# Mutating a minibinder against RuvA

The target was the Holliday junction branch migration complex subunit RuvA, from bacteria: MIAHLRGELVTAGADWVVIDVAGVGYRCLVPASTRSRLPAQGAAVQLYTYLQVREDALTLYGFLTQAEYDLFELLLRVDGVGPKVALAVLSTTDPAAFRRAVAFEDLDAICRVPGIGRKTAQRLVLELKDKIGAVPAGGGGVPDGLPVAVAPAGDAWAEASEALIALGYSRGEAAAALARVRAEAGEAPSVETLVRLALKQLYRG

The starting binder had 69 residues: GHGKREEEEEREKLIKRIIILEKVAEQLIKEYFASKNKGEDDEERKFLRRVIKRIQEEIEKLKDKLKRS

In silico complex, binder last:
């Protein structure tokens, strides 16, 4: 979901930043090593972002480079490696050095990362060594960032109904909810506005 | 089978669905971060987290289907 944030750097701590995007402040957790590479407060900044979605909170993680983001995402695929440990990797070593440590099975180098013990280091080597290789796989040809060539077409109300059905509501429930929000939705509502208003009806209803 | 066109149409349907769900999620996430002063016990924020989680799960399912085709 949120792939990047581009905005104004409002404030930063040792391992977090706040980026203002059109009046909304987004707090992102960042590698501790990121602090020294940030621009001055008030300056424009862009981060690659990963959204962790939990029932008790949403957390954004942010990275200055694609290489950092790619390694973070790769690390999360390993059992026993959560976002906190993955940030510790990026705070301790650069992405290329860490990829080399995994490729060469240098468990001692991997264990220097806070929160990584011998068992986790062995799991990282075992699970990642074939994925760390220098040759990028032609990943099935499907862009991970999702295509942008699909022009929005069709009726916003129909698309909103299909989205509600995808979220697990019956066709009847979706239709009833959309009918109830017609007056509130305005003249040319977007699909996302229709879905949001309909979800409020279904939640309360 | 015989239907390469049908496979391509199904892939485009999945892609369109992912795009719609991501647009919806973006607005809900914006509302979540814009309302940070209400705390995590606020009922609207709980609703937002639950729906955003559901959308994330559905997007992951759709991306998996897209990879298998």
């Amino acid at each position: 979901m949120i792939a990047h944030l581009r905005g104004e750097l409002v404030t930063a701590g040792a391992d977090w930043v706040v980026i203002d995007v059109a009046g909304v402040g987004y707090r992102c957790l960042v590698p501790a090593s990121t602090r020294s590479r940030l621009p001055a407060q008030g300056a424009a900044v862009q981060l690659y972002t990963y959204l962790q979605v939990r029932e008790d909170a949403l957390t954004l993680y942010g990275f200055l480079t694609q290489a950092e983001y790619d390694l973070f995402e790769l690390l999360l695929r390993v059992d026993g490696v959560g976002p906190k440990v993955a940030l510790a990797v990026l705070s301790t070593t650069d992405p290329a050095a860490f990829r080399r440590a995994v490729a060469f099975e240098d468990l001692d180098a991997i264990c220097r990362v806070p929160g990584i013990g011998r068992k986790t280091a062995q799991r990282l080597v075992l699970e990642l060594k074939d994925k760390i290789g220098a040759v990028p796989a032609g990943g099935g040809g499907v862009p991970d960032g999702l295509p942008v060539a699909v022009a929005p077409a069709g009726d916003a109300w129909a698309e909103a109904s299909e989205a509600l059905i995808a979220l697990g509501y019956s066709r009847g429930e979706a239709a009833a909810a959309l009918a109830r929000v017609r007056a509130e939705a305005g003249e040319a509502p977007s699909v996302e506005t229709l879905v949001r208003l309909a979800l409020k009806q279904l939640y309360r209803g | 089978g015989h239907g390469k066109r049908e496979e391509e149409e199904e892939r485009e349907k999945l892609i369109k669905r992912i795009i719609i769900l991501e647009k919806v999620a973006e607005q809900l996430i914006k509302e979540y971060f814009a309302s940070k002063n209400k705390g995590e016990d606020d009922e609207e924020r709980k609703f937002l987290r639950r729906v955003i989680k559901r959308i994330q799960e559905e997007i992951e399912k759709l991306k998996d289907k897209l990879k298998r085709s």

Its two helices covered a largely hydrophobic site edged with charges. RuvA M1, I2, Y26, V53, L58 and L60 formed one part, and the helical RuvA residues A163, L167, V195, L199 and Y203 another. Below, target residues are labelled RuvA, and all others are the binder's. The structures and binding effects, however plausible, were computed rather than measured.

## 1. I20→E, E22→D, K63→R

In simulations, this variant was predicted to bind about as favorably as the starting design, which remained the running best. D22 gained a hydrogen bond to the RuvA M1 backbone, while position 20 traded RuvA A163 for V191 and put a negative charge near RuvA E159. These effects may have cancelled as the binder shifted. Position 63 stayed peripheral.

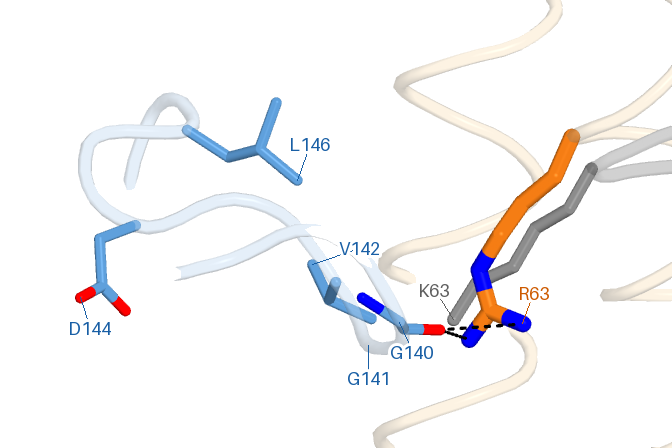
K63→R near RuvA G141 and L146, with the old side chain gray, the new one orange and target residues blue. These views use one predicted model apiece and draw its polar contacts as dashes; only those that persist from model to model count as bonds in the text.

## 2. L21→V, E40→M

Built from the running best, this variant was predicted to be the weaker binder. It could not be placed reliably. L21 had rested against RuvA A163 and L167, whereas loop residue E40 only grazed the target, so valine's shorter reach was a plausible cause.

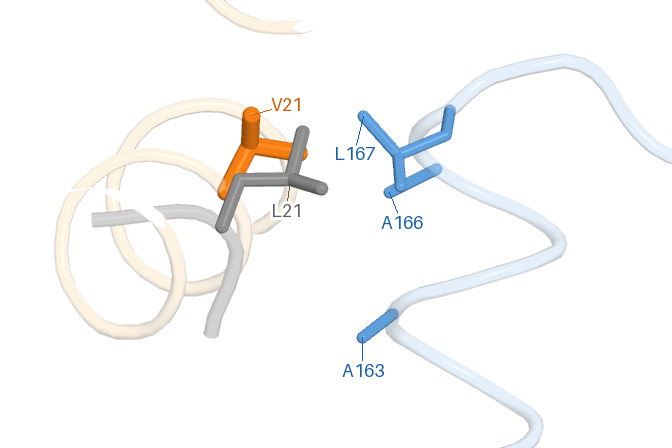
L21→V beside RuvA A163, A166 and L167.

## 3. K16→R

Making K16→R was predicted to improve binding. Lysine had no stable partner, but arginine lay against RuvA A153 and formed a salt bridge with RuvA E159. Its longer reach and broad charged tip probably brought that carboxylate within range. This became the running best.

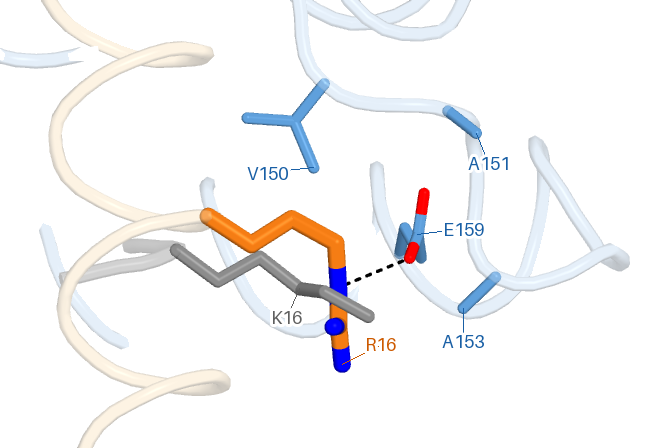
K16→R beside RuvA A153 and E159.

## 4. I20→K, L28→F, F33→L

With these mutations, predicted binding was far down on the running best. No dependable placement emerged. Previously I20 had touched RuvA V191, L28 had met RuvA R196, and F33 had covered RuvA Y26 and L60. Added charge, crowding or the lost aromatic ring could each have contributed.

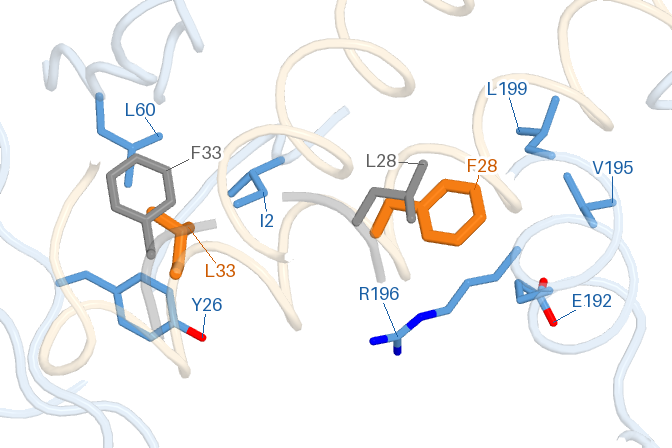
F33→L and L28→F with RuvA Y26, L60, R196 and L199.

## 5. I15→M, E31→N

This variant was expected to bind more weakly than the running best. M15 lost isoleucine's light contact with RuvA L146 and P147, and neutral N31 gave up the salt bridge to RuvA K200. The bridge from R16 to RuvA E159 also disappeared, so poorer charge pairing was a likely cost.

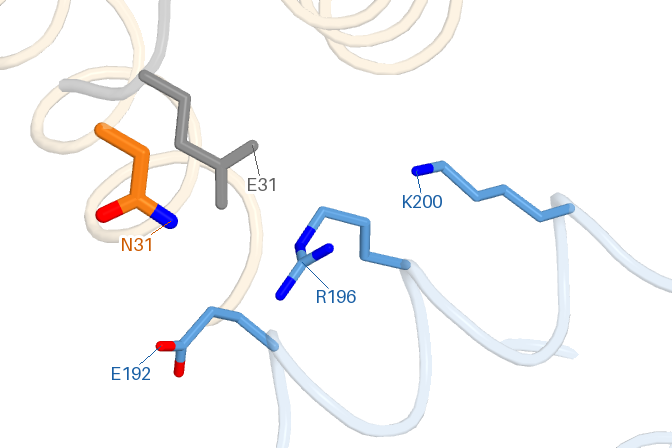
E31→N near RuvA E192, R196 and K200.

## 6. L21→K

In simulations of the complex, the L21→K variant was predicted to bind less favorably than the running best. Lysine still reached RuvA L167, but R16 lost RuvA A153 and E159, and I20 lost RuvA V191. A charge on this hydrophobic patch probably unsettled the neighboring stretch of helix.

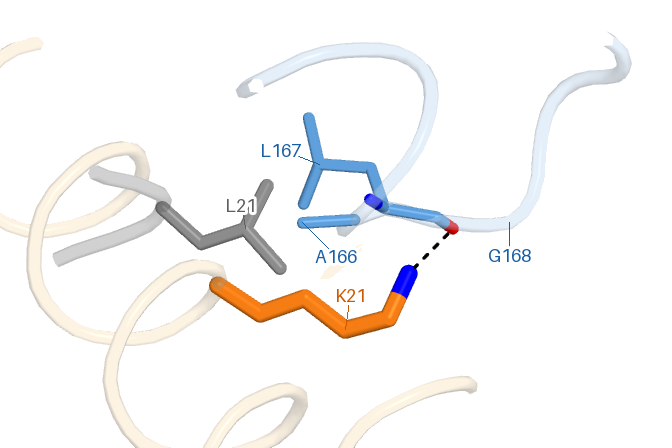
L21→K beside RuvA A166, L167 and G168.

## 7. K53→D, I55→N

Derived from the running best, this variant was predicted to be a much weaker binder. Its position on the target was uncertain. K53 had leaned on RuvA V53, and I55 on RuvA L167. Short polar side chains cover such surfaces poorly and can destabilize helices, either of which might explain the drop.

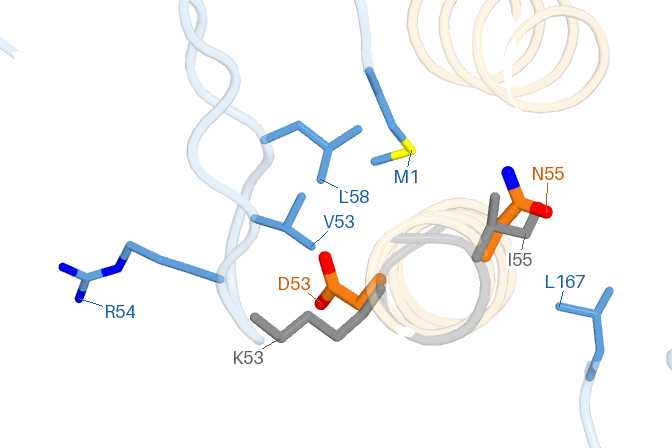
K53→D and I55→N, overlaid on the earlier design's pose, near RuvA V53 and L167.

## 8. L21→F, K53→A

Introducing this pair was predicted to strengthen binding. F21 spanned RuvA A163 and L167, where leucine in the running best met only the latter. A53 kept just a trace of lysine's contact with RuvA V53, and R54 gained a hydrogen bond to the RuvA A166 backbone. The ring's wider coverage seemed the likelier benefit, though neither mutation was tested alone. Both were carried forward.

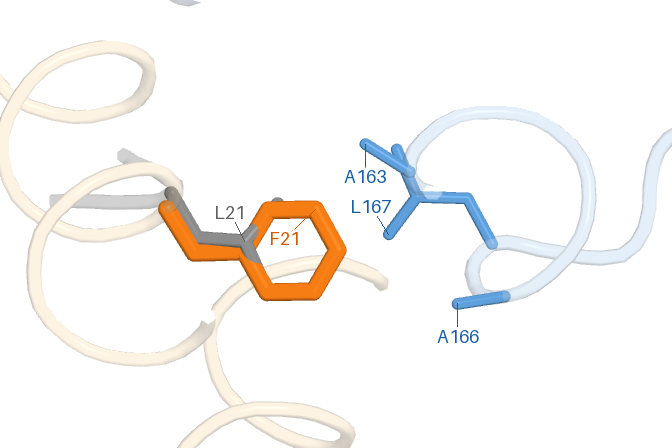
L21→F beside RuvA A163, A166 and L167.

## 9. Y32→H, R54→M

Here, computed binding was roughly flat against the running best, which was retained. H32 stayed against RuvA L58 without tyrosine's hydrogen bond to its backbone. M54 lost arginine's bonds to the RuvA A166 and L167 backbones but lay against RuvA L167 and Y169. Extra nonpolar contact may have compensated.

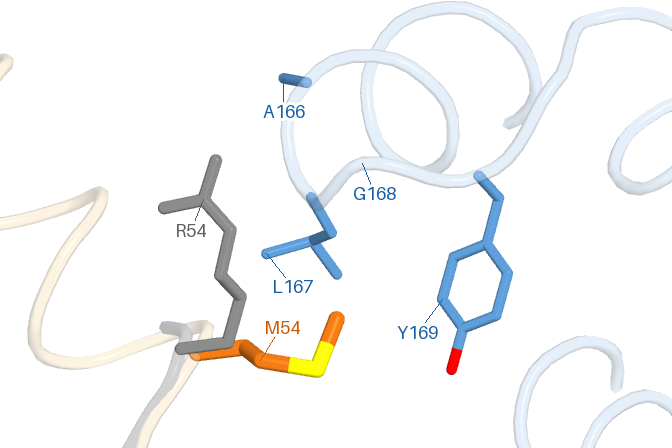
R54→M near RuvA A166, L167 and Y169.

## 10. I19→V, K23→Y, E31→M

This variant was expected to bind far more weakly than the running best. Y23 still touched RuvA E192 but lacked lysine's salt bridge, and M31 lost glutamate's bridges to RuvA R196 and K200. Position 19 remained marginal. Removing the charges that complemented this target helix probably did the damage.

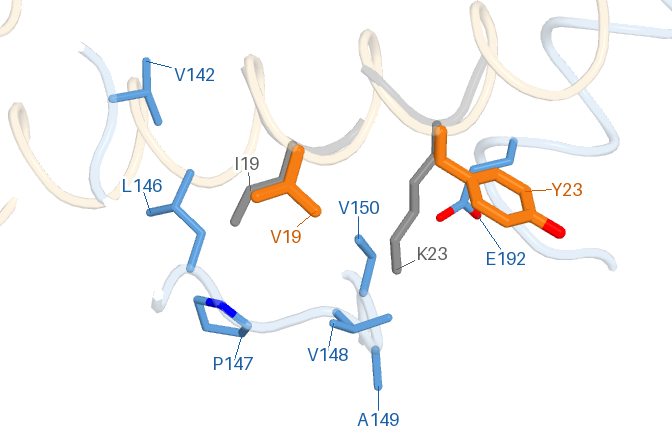
K23→Y and I19→V with RuvA P147, V150 and E192.

## 11. E12→V, R16→Y, Q56→V

Simulations predicted that this variant would bind less favorably than the running best. Y16 lay against RuvA P152 and E159 but could not keep arginine's salt bridge. V12 merely brushed RuvA V150, and V56 preserved contact with RuvA M1 and V53. The missing bridge was one suspect, and the loss of Y32's hydrogen bond to RuvA L58 another.

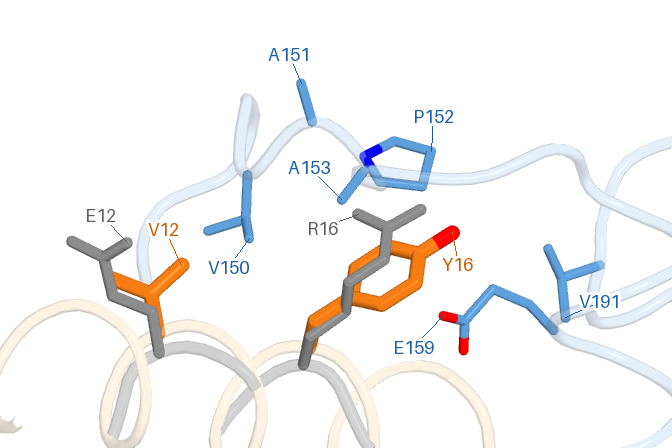
R16→Y and E12→V with RuvA V150, P152 and E159.

## 12. E58→Q

Made from the running best, this variant was predicted to be neither appreciably stronger nor weaker. Glutamate had hardly reached RuvA A166, whereas glutamine hydrogen-bonded to its backbone. R54 lost its own bond there, suggesting that one donor simply replaced another. The variant was not kept.

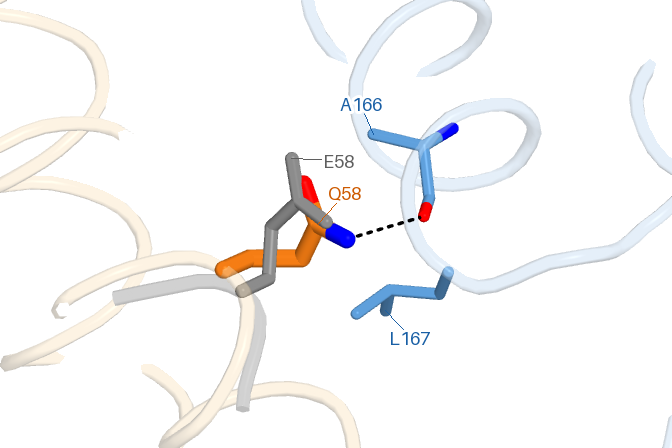
E58→Q beside RuvA A166 and L167.

## 13. R16→E

Making R16→E was predicted to compromise binding. The salt bridge and packing with RuvA E159 vanished, leaving a glancing contact with RuvA V150. This isolated charge reversal supported the idea that position 16 benefits from a positive group reaching that carboxylate.

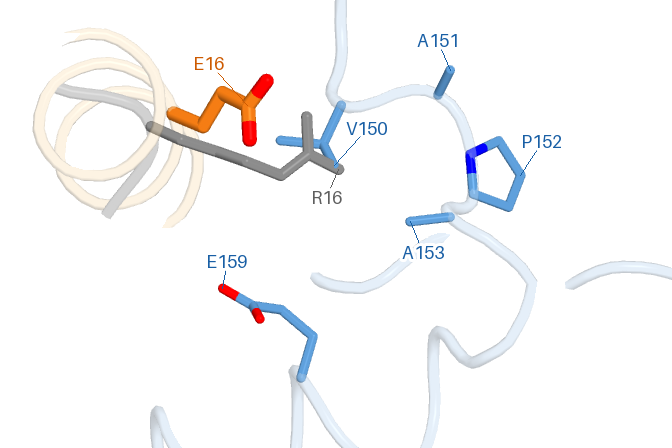
R16→E near RuvA V150 and E159.

## 14. R17→A, E31→Q, R54→K

With this set, modelled binding was down against the running best. A17 lost the salt bridge to RuvA E162, and Q31 those to RuvA R196 and K200. K54 still touched RuvA L167 but made none of arginine's backbone hydrogen bonds. Any of these polar losses could have mattered.

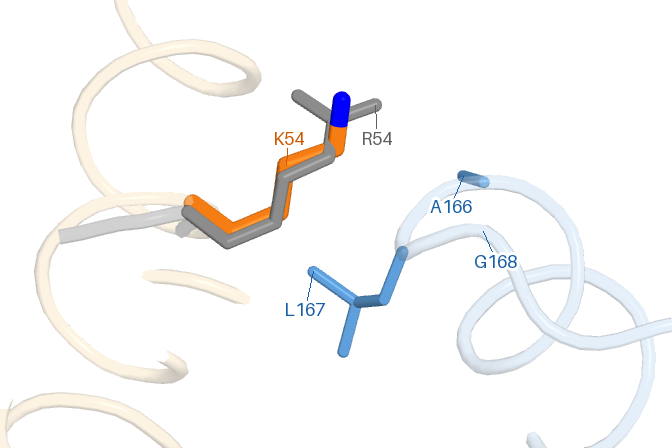
R54→K beside RuvA A166, L167 and G168.

## 15. I18→V, I20→T, E58→Q

This variant was expected to bind more tightly than the running best. Position 18 had no stable contact before or after. The smaller T20 kept RuvA V191 but left RuvA E159, and Q58 again replaced R54 in bonding to RuvA A166. Meanwhile, I15 settled against RuvA P147 and V150, and R16 against RuvA A153.

Since E58→Q alone had been neutral, the smaller side chains at 18 and 20 may have helped the first helix approach this target loop, possibly in concert with Q58. All three were carried forward.

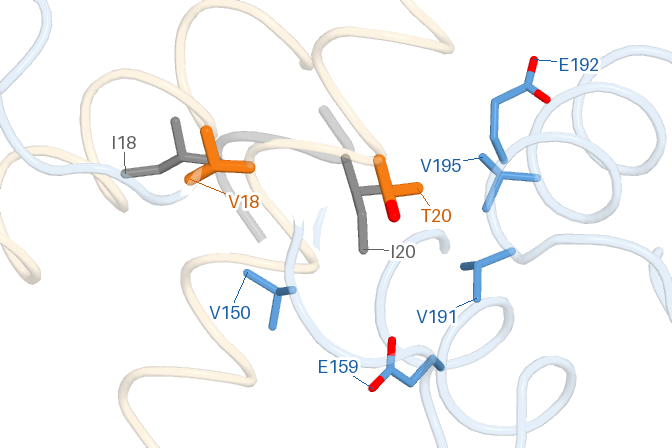
I20→T and I18→V with RuvA V150, E159 and V191.

## 16. K30→H, I52→T, D64→E

In simulations, this variant was predicted to bind less favorably than the running best. H30 kept RuvA V24 and added a hydrogen bond to RuvA Y26, while T52 kept RuvA L58 and added RuvA M1. Position 64 stayed unengaged, and E40 lost RuvA A57. The contacts did not readily explain the result, though burying threonine's hydroxyl may have been costly.

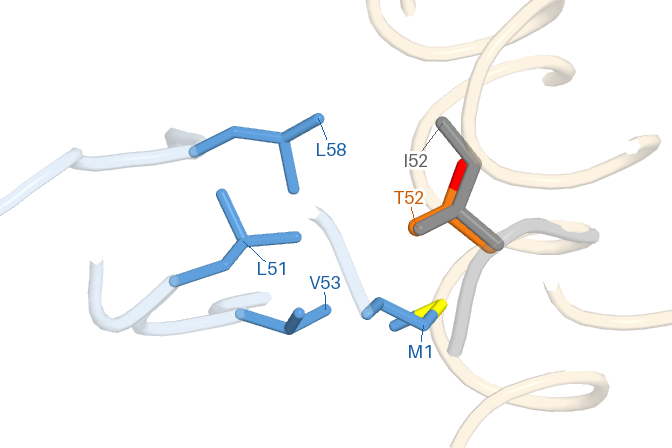
I52→T among RuvA M1, L51, V53 and L58.

## 17. Q27→M

Built on the running best, Q27→M was computed to bind about equally well and was not adopted. Methionine kept RuvA R196 and also reached RuvA E192. E31 regained a salt bridge to RuvA R196 while R16 lost its bridge to RuvA E159, so gains and losses apparently balanced.

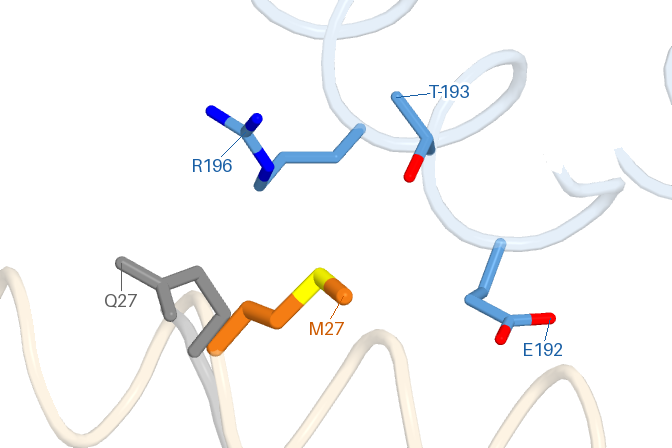
Q27→M beside RuvA E192, T193 and R196.

## 18. R17→Q, L28→I, E43→D

Introducing these mutations was predicted to impair binding severely. Q17 lost the salt bridge to RuvA E162, I28 gained closer contact with RuvA R196 and L199, and position 43 still only skimmed RuvA Y203. Elsewhere, A34 left RuvA V24 and E40 left RuvA A57. The lost charge pair probably contributed, but no mutation was isolated.

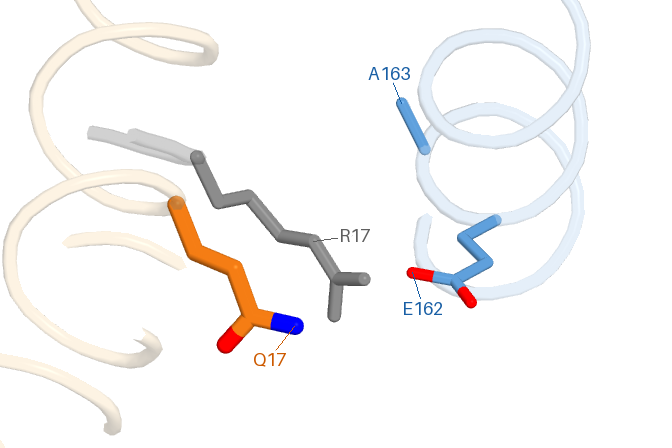
R17→Q beside RuvA E162 and A163.

## The final design and what RuvA favors

Variant 15 was best overall, with a confidently modelled interface and far better predicted binding than the start. It carried K16→R, I18→V, I20→T, L21→F, K53→A and E58→Q.

Final sequence: GHGKREEEEEREKLIRRVITFEKVAEQLIKEYFASKNKGEDDEERKFLRRVIARIQEQIEKLKDKLKRS

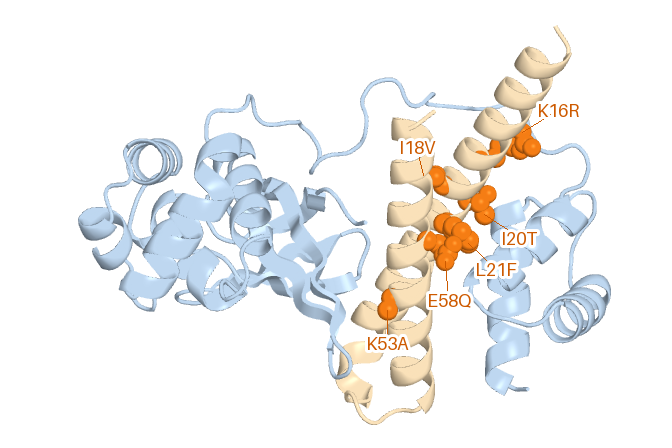
The final complex, with RuvA pale blue, the binder pale orange and side chains that differ from the start as orange spheres.

The predictions favor a hydrophobic center. Position 21 appears to suit a large nonpolar side chain over RuvA A163 and L167, supported by the binder's I55. I29, F33, I52 and I59 cover the patch around RuvA M1, Y26 and L58, while F47 and V51 cover RuvA L199, though several of these positions were never varied.

Around that center, they favor complementary charge, most clearly arginine at 16 facing RuvA E159. R17 facing RuvA E162, K23 near RuvA E192, and E31 near RuvA R196 and K200 also look worth keeping. That evidence came from combined mutations, however, and the K23 and E31 salt bridges were absent from the final model.

The predictions argue against lysine at 21 and glutamate at 16, and more tentatively against shrinking residue 21, neutralizing the charged rim, or placing short polar residues at 52, 53 and 55. Extra contacts alone, as at 27 and 58, brought no predicted gain when others were lost in exchange.